# A helical minibinder against the bacterial toxin RelE

The starting design is a 94-residue minibinder that lays its fourth helix across the strands and helices of its target, the addiction module toxin RelE. Helices 1 and 3 and an acidic C-terminal tail make further contacts.

Target sequence: MREIRRASRFKKDYKKAKKQHKDIGLLQSVITNLANGKSLPPQFQDHPLGGNWNKYRELHLESDWLLIYKLTPTELQLARLGSHSELF

Starting binder sequence: SEEEKYLKERKEFIEILENLVKAGGISKSIKKEFVRDFAELRKAAMSPDRLKLFRKYAKRVASKEDLSEKEKEELTNTLAAMLQLIFFLINDDD

Computed backbone of the complex, before any changes:
């Protein structure tokens, strides 16, 4: 099980998602699976990012609701949460 | 005040657990245990040993289930990760 680490921006993104009535239970289940090293279903389209996000990954909780995160052997680092236009 | 901070955190804890039950992430029974034990879990969250303490607590909860040893270990890891996430999300001081 990986230690979950936060970026301060992720906490703000999370509060915004709550106010937008996003499916927080889905988000929490996905983060739990990532922390435990479990594979995600293909519908989440989990994939690596490049450029300024080198070594980070992106997945789709919904078609335009994205989680950006990084895995190390010991940590799950939660970077950003939001729409494509908010994050890129 | 300290009491106001405690009650705010407890309210947020319960809200997050309700979302997890709705998503099928935990059972209502496990939610009840987490709520009952909030004070113990909050103290654990403030410890430098929080991962170990969450895992120890999660193992105690999982041991009550009629599951195989492999399934109990998987549930332990799931519950420990959930507790980490919950207390990560409750902290508003960042």
């Amino acid at each position: 099980m990986r230690e979950i680490r936060r970026a301060s921006r992720f906490k703000k993104d999370y509060k915004k998602a709550k106010k937008q009535h996003k499916d927080i239970g889905l988000l929490q289940s996905v983060i739990t699976n990532l922390a435990n090293g479990k594979s995600l279903p293909p519908q989440f389209q989990d994939h690596p990012l490049g450029g300024n996000w080198n070594k980070y990954r992106e997945l789709h909780l919904e078609s335009d609701w994205l989680l950006i995160y990084k895995l190390t052997p010991t940590e799950l680092q939660l970077a950003r949460l939001g729409s494509h236009s908010e994050l890129f | 005040s300290e009491e106001e901070k405690y009650l705010k955190e407890r309210k947020e804890f319960i809200e997050i657990l309700e979302n997890l039950v709705k998503a099928g992430g935990i059972s209502k029974s496990i939610k009840k245990e987490f709520v009952r034990d909030f004070a113990e879990l909050r103290k654990a969250a403030m410890s430098p040993d929080r991962l170990k303490l969450f895992r120890k607590y999660a193992k105690r909860v999982a041991s009550k289930e009629d599951l195989s040893e492999k399934e109990k270990e998987e549930l332990t890891n799931t519950l420990a990760a959930m507790l980490q996430l919950i207390f990560f999300l409750i902290n508003d001081d960042d």

On binder helix 4, Gln84 hydrogen-bonds to the backbone of target Arg2 and Ile4, Leu85 rests against target Gln28 and Ile31, and Leu89 meets target Tyr14. In the tail, Asp92 and Asp94 form salt bridges with target Lys15 and Arg6, respectively.

Each trial is compared with the parent sequence, meaning the best design so far. All structures and outcomes described here are computed estimates, not measurements.

## Helix 4 and the tip of the tail

Trial 1 mutates binder Phe88 to Trp, and predicted affinity is about the same. The larger ring meets the same target residues, Arg6, Phe10 and Leu78, while binder Met82 and Gln84 lose their packing against target Thr32 and Glu3. The extra aromatic surface finds no new partner, and Phe stays.

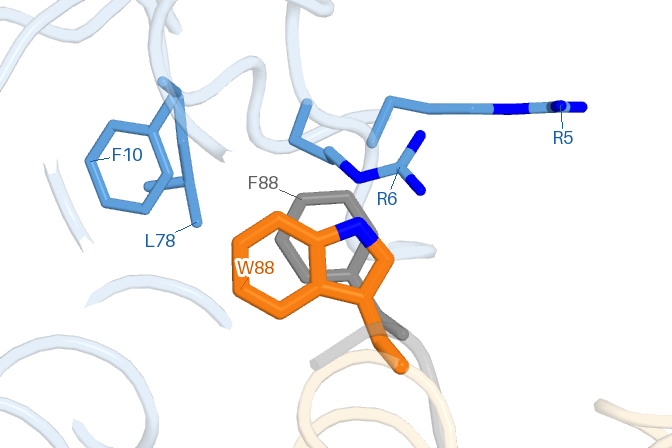
Binder Phe88 to Trp beside target Arg5, Arg6, Phe10 and Leu78, with the old side chain gray, the new one orange and target residues blue. Dashes in these pictures mark polar contacts in a single prediction; the description keeps to bonds found in a majority of the models.

Trial 2 changes binder Asp94 to Gln, with no appreciable effect on predicted affinity. The neutral amide cannot form the salt bridge to target Arg6, and a backbone hydrogen bond to that residue takes its place. The mutation is not kept.

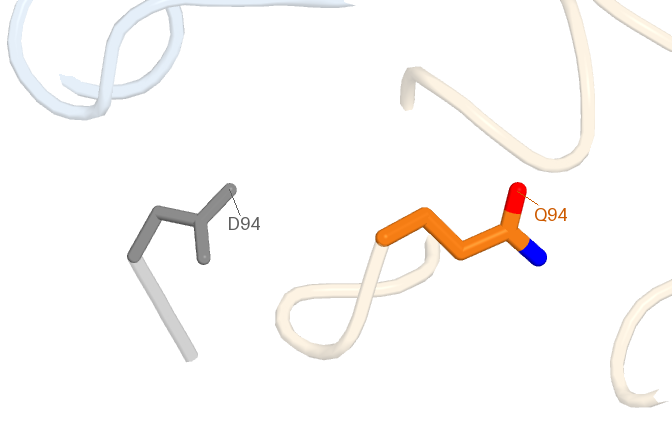
Binder Asp94 to Gln, with the old binder overlaid on the new pose and no target residue near enough to draw.

In trial 3, binder Asp94 becomes Tyr, and the modelled interface neither improves nor deteriorates. The salt bridge gives way to a ring that only grazes target Ile4 and Arg6. The parent sequence stands.

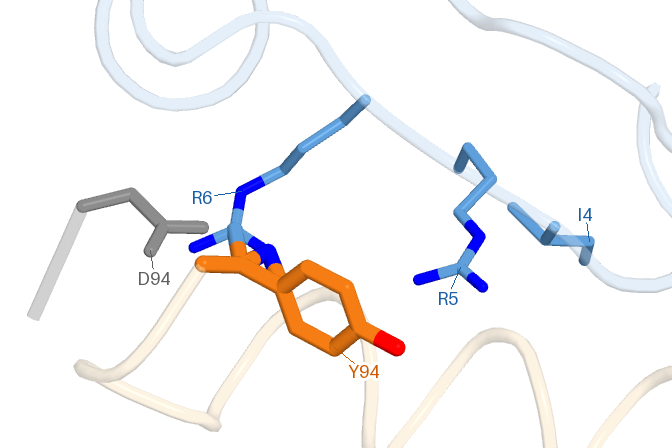
Binder Asp94 to Tyr near target Ile4, Arg5 and Arg6, with the old binder overlaid on the new pose.

Trial 4, binder Asp94 to Glu, leaves predicted affinity level. Glu keeps the negative charge on a longer side chain, yet it loses the bridge to target Arg6 and merely brushes target Ser8. Asp is retained.

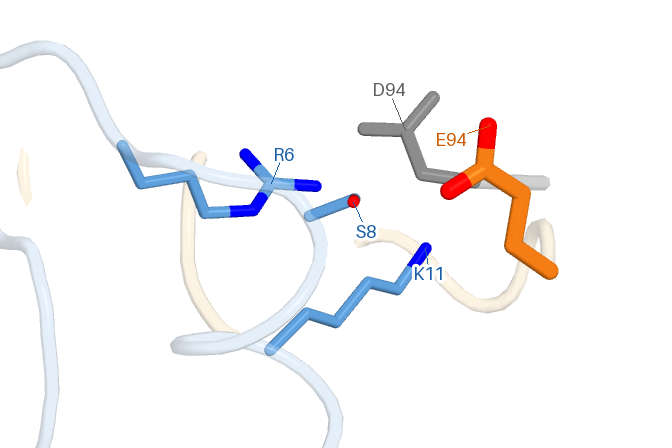
Binder Asp94 to Glu with target Arg6, Ser8 and Lys11.

Trial 5 mutates binder Asp94 to Asn, and predicted affinity again holds steady. Asn has nearly the shape of Asp without its charge, and makes only glancing contact with target Arg6 and Lys11. It is not adopted.

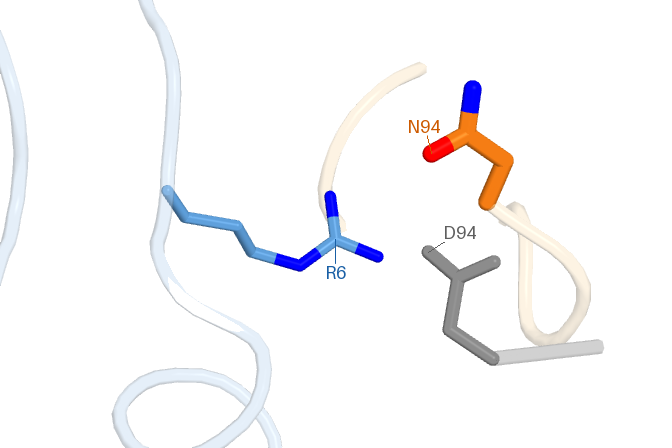
Binder Asp94 to Asn near target Arg6, with the old binder superimposed on the new pose.

Trial 6 combines binder Gly25 to Thr with Asp94 to Lys, and the modelled interface is comparable, so the parent sequence remains. Loop position 25 loses a faint contact with target Ser29, while Lys94 trades the salt bridge for a backbone hydrogen bond to target Arg6. Tolerance even of a reversed charge suggests that this bridge contributes little, as is common at exposed, mobile chain ends.

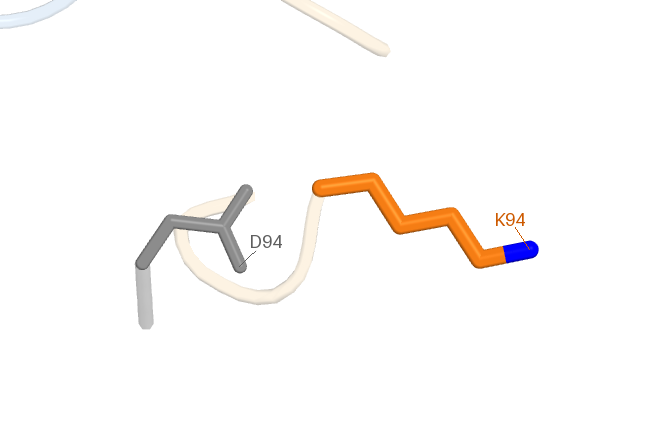
Binder Asp94 to Lys, with the old binder superimposed on the new pose and no target residue within drawing range.

## Helices 1 and 4 against the target

Trial 7 pairs binder Ala23 to His with Met82 to Asn, and predicted affinity is higher. His23 keeps the contact Ala made with target Gly25 and adds a hydrogen bond to target Asp23. Asn82 hydrogen-bonds to target Thr32, which Met only leaned against. Both mutations give a polar target side chain a polar partner, a plausible source of the gain, but neither can be credited alone. Both enter the parent sequence.

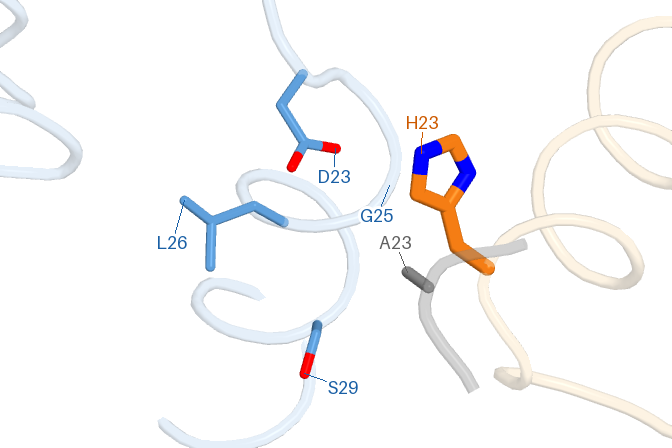
Binder Ala23 to His with target Asp23, Gly25, Leu26 and Ser29.

Trial 8 changes binder Phe88 to Val, and the modelled interface improves greatly. In the parent sequence, Phe88 touches target Ile4, Arg5, Arg6, Phe10 and Leu78 and has a backbone hydrogen bond to Arg6. Val keeps only the packing with Ile4 and Arg6. Elsewhere, binder Arg55 reaches target Met1, binder Arg50 moves near the like-charged target Arg5, and a backbone hydrogen bond to target Lys11 passes from binder Asn91 to Asp92.

These contacts do not readily explain so large a gain. One possibility is that an aromatic ring, whether Phe or Trp, crowds the site, and that a smaller hydrophobic group lets the helix settle. Val88 is carried forward.

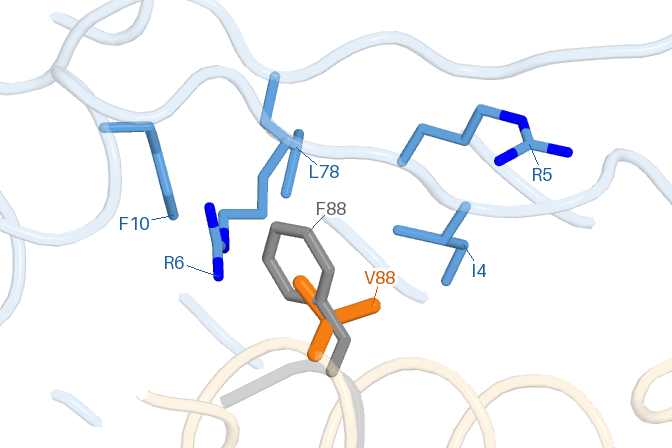
Binder Phe88 to Val with target Ile4, Arg5, Arg6, Phe10 and Leu78.

## The tail and the middle of helix 1

In trial 9, binder Asp92 becomes Tyr, and predicted affinity is lower. Asp92 has a salt bridge to target Lys15 and a backbone hydrogen bond to target Lys11, whereas Tyr finds no lasting partner. Binder Asp93 also loses its backbone hydrogen bond to target Arg6, although binder His23 gains contact with target Leu26. The two lysines probably favor a carboxylate over a neutral ring, and Asp92 stays.

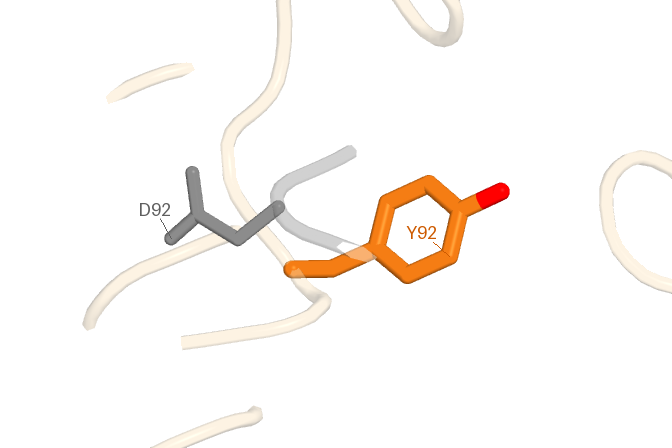
Binder Asp92 to Tyr, with the old binder overlaid on the new pose and no target residue close enough to show.

Trial 10 mutates binder Ile16 to Leu, giving much higher predicted affinity. Ile only skims target Tyr14 and Gln28, but Leu sits against Gln28 and forms a backbone hydrogen bond with it. Binder Asn19, His23 and Leu85 gain contacts with target Gly25, Leu26 and Ile4, respectively, while binder Arg55 leaves target Met1 and binder Asp94 loses a salt bridge to target Lys11.

Leu and Ile are isomers, but Leu branches farther from the backbone and is generally more comfortable in a helix. That difference may seat helix 1 more snugly. Leu16 joins the parent sequence.

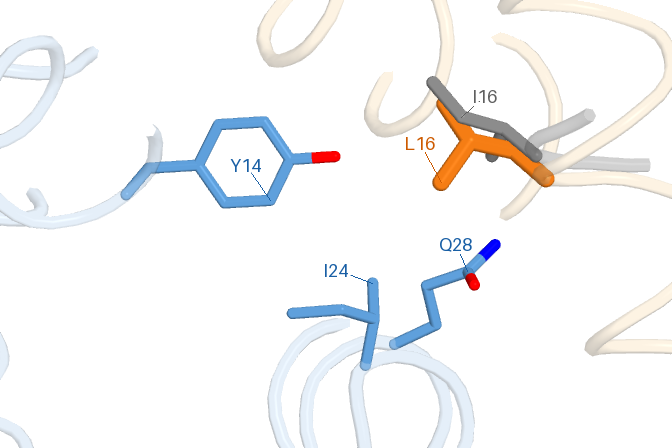
Binder Ile16 to Leu with target Tyr14, Ile24 and Gln28.

Trial 11, binder Asp94 to Leu, makes little difference to predicted affinity. Target Arg6 loses the salt bridge, along with backbone hydrogen bonds to binder Asn91 and Asp93, and Leu hardly reaches it. New contacts may compensate, as binder Asp92 bridges to target Lys11 and binder Arg55 returns to target Met1. Asp94 is kept.

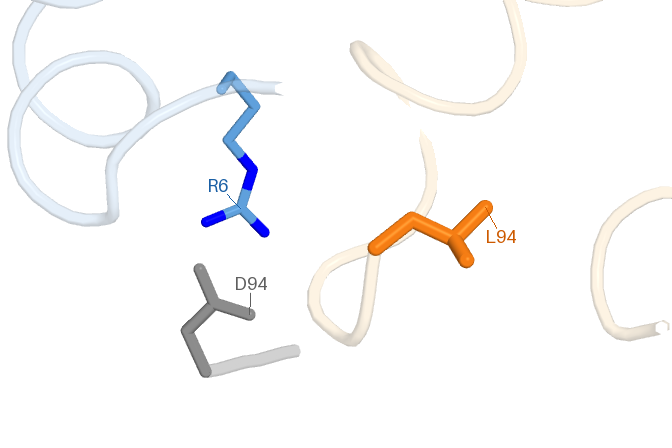
Binder Asp94 to Leu near target Arg6, with the old binder overlaid on the new pose.

## Along the binder's helical face

Trial 12 makes two binder mutations, His23 to Gly and Val88 to Leu, and the modelled interface is about as good as before. Gly gives up the contacts with target Asp23, Gly25 and Leu26. Leu88 touches target Arg5 as well as Ile4 and Arg6, while binder Leu85 loses target Ile4. The mutations could each be neutral or could offset one another, and neither is kept.

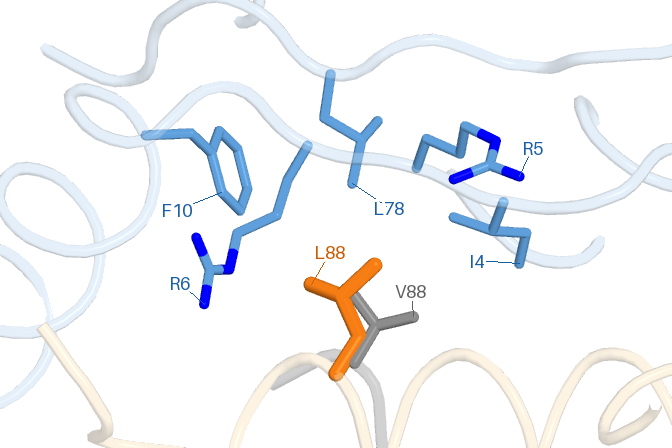
Binder Val88 to Leu with target Ile4, Arg5, Arg6, Phe10 and Leu78.

When trial 13 changes binder Asn19 to Ser, predicted affinity stays much the same. Asn touches target Gly25 and hydrogen-bonds to target Gln28, whereas the shorter Ser rests against target Ile24. The bond between binder His23 and target Asp23 also disappears, suggesting that neither hydrogen bond is essential. Asn19 remains.

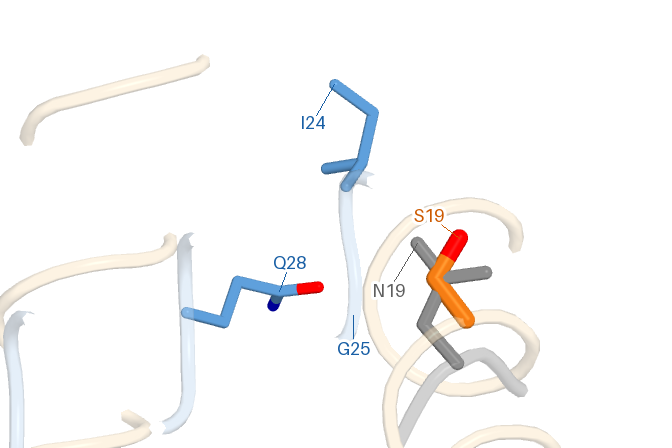
Binder Asn19 to Ser with target Ile24, Gly25 and Gln28.

Trial 14 mutates binder Leu89 to Ile, and predicted affinity is essentially unchanged. Either isomer offers a hydrophobic surface to target Tyr14. In the binder's tail, Asp92 switches its salt bridge from target Lys15 to Lys11, and Asp94 releases target Arg6. The parent sequence keeps Leu89.

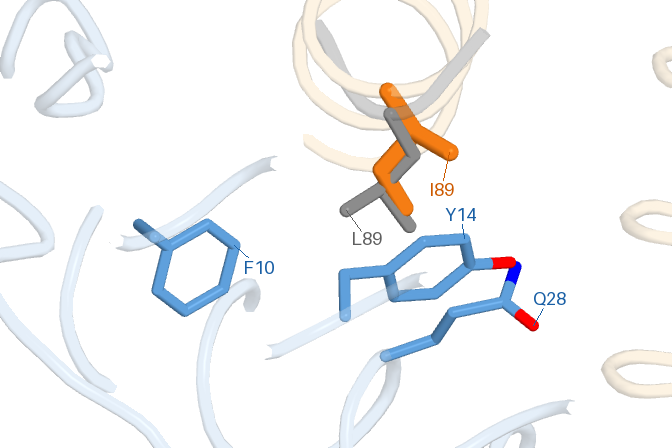
Binder Leu89 to Ile with target Phe10, Tyr14 and Gln28.

In trial 15, binder Asn77 becomes Asp, and the modelled interface holds its quality. Both residues make a backbone hydrogen bond with target Asn36, an interaction that appears indifferent to the added charge. The mutation is set aside.

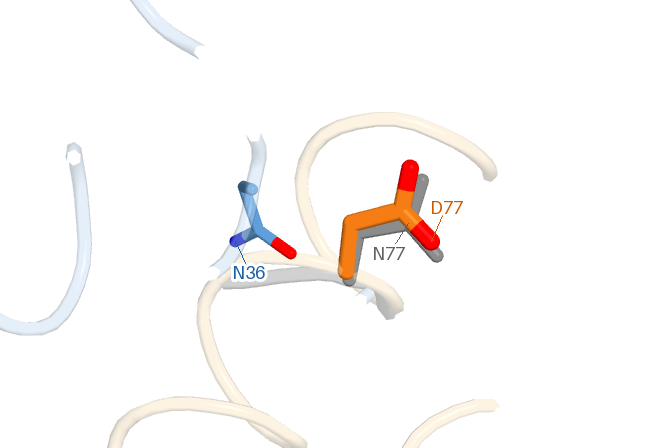
Binder Asn77 to Asp with target Asn36.

## Around the target's acidic residues

Trial 16 changes binder Arg50 to Tyr, with similar predicted affinity. On helix 3, Arg forms a salt bridge with target Glu3 but lies near the positive target Arg5. Tyr lies against Glu3 and hydrogen-bonds to it, so relief of repulsion may balance the lost bridge. Arg50 stays.

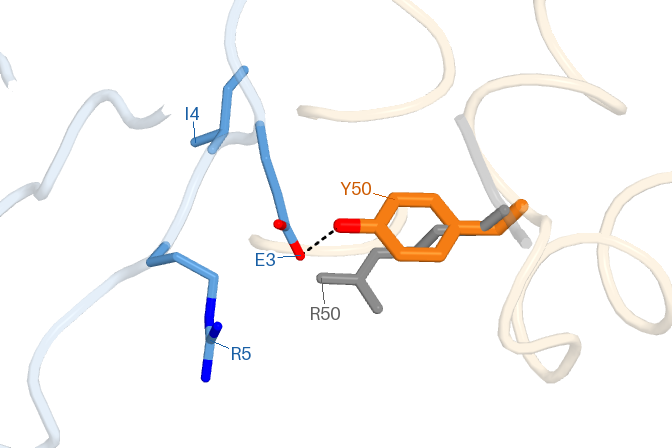
Binder Arg50 to Tyr with target Glu3, Ile4 and Arg5.

Trial 17, binder His23 to Glu, leaves predicted affinity about where it was. Glu still touches target Gly25, but loses target Leu26 and replaces the hydrogen bond to target Asp23 with a close approach of like charges. Solvent may screen the repulsion. His23 is retained.

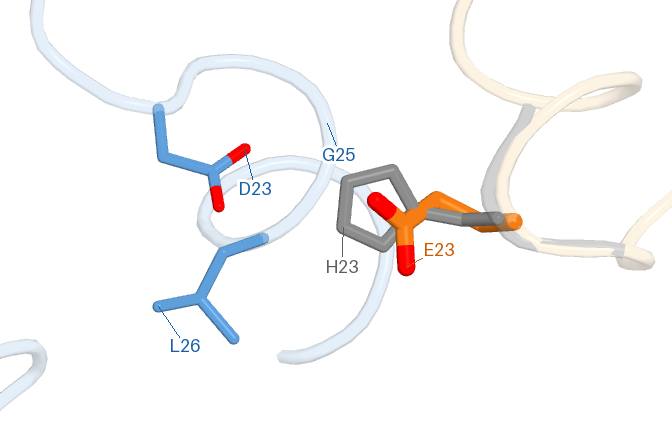
Binder His23 to Glu with target Asp23, Gly25 and Leu26.

## The interface as a whole

The best design is the one from trial 10, carrying Ile16 to Leu, Ala23 to His, Met82 to Asn and Phe88 to Val. Its predicted affinity is far higher than that of the starting design, and its interface is modelled with confidence.

Final binder sequence: SEEEKYLKERKEFIELLENLVKHGGISKSIKKEFVRDFAELRKAAMSPDRLKLFRKYAKRVASKEDLSEKEKEELTNTLAANLQLIFVLINDDD

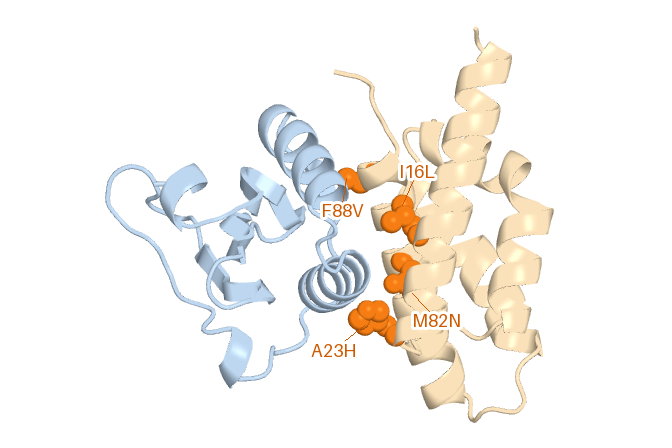
The final complex, with the target pale blue, the binder pale orange and side chains that differ from the start as orange spheres.

Against RelE, the predictions most strongly favor well-fitted aliphatic side chains at two binder positions: Leu at 16, against target Gln28, and Val at 88, against target Ile4 and Arg6. They also favor Asp at 92, within reach of target Lys11 and Lys15. The polar binder pair His23 and Asn82 helps when introduced together, although position 23 tolerates Glu and Asn82 has no steady target contact in the final model.

Binder Leu20, Ala80, Ala81, Gln84 and Leu85 contact the target in both the starting and final models, but their side-chain preferences are untested. Positions 19, 50, 77 and 89 each accept the one alternative tried, and position 94 accepts a wide range. What the predictions disfavor is Ile at 16, a bulky aromatic ring at 88, and Tyr in place of the carboxylate at 92.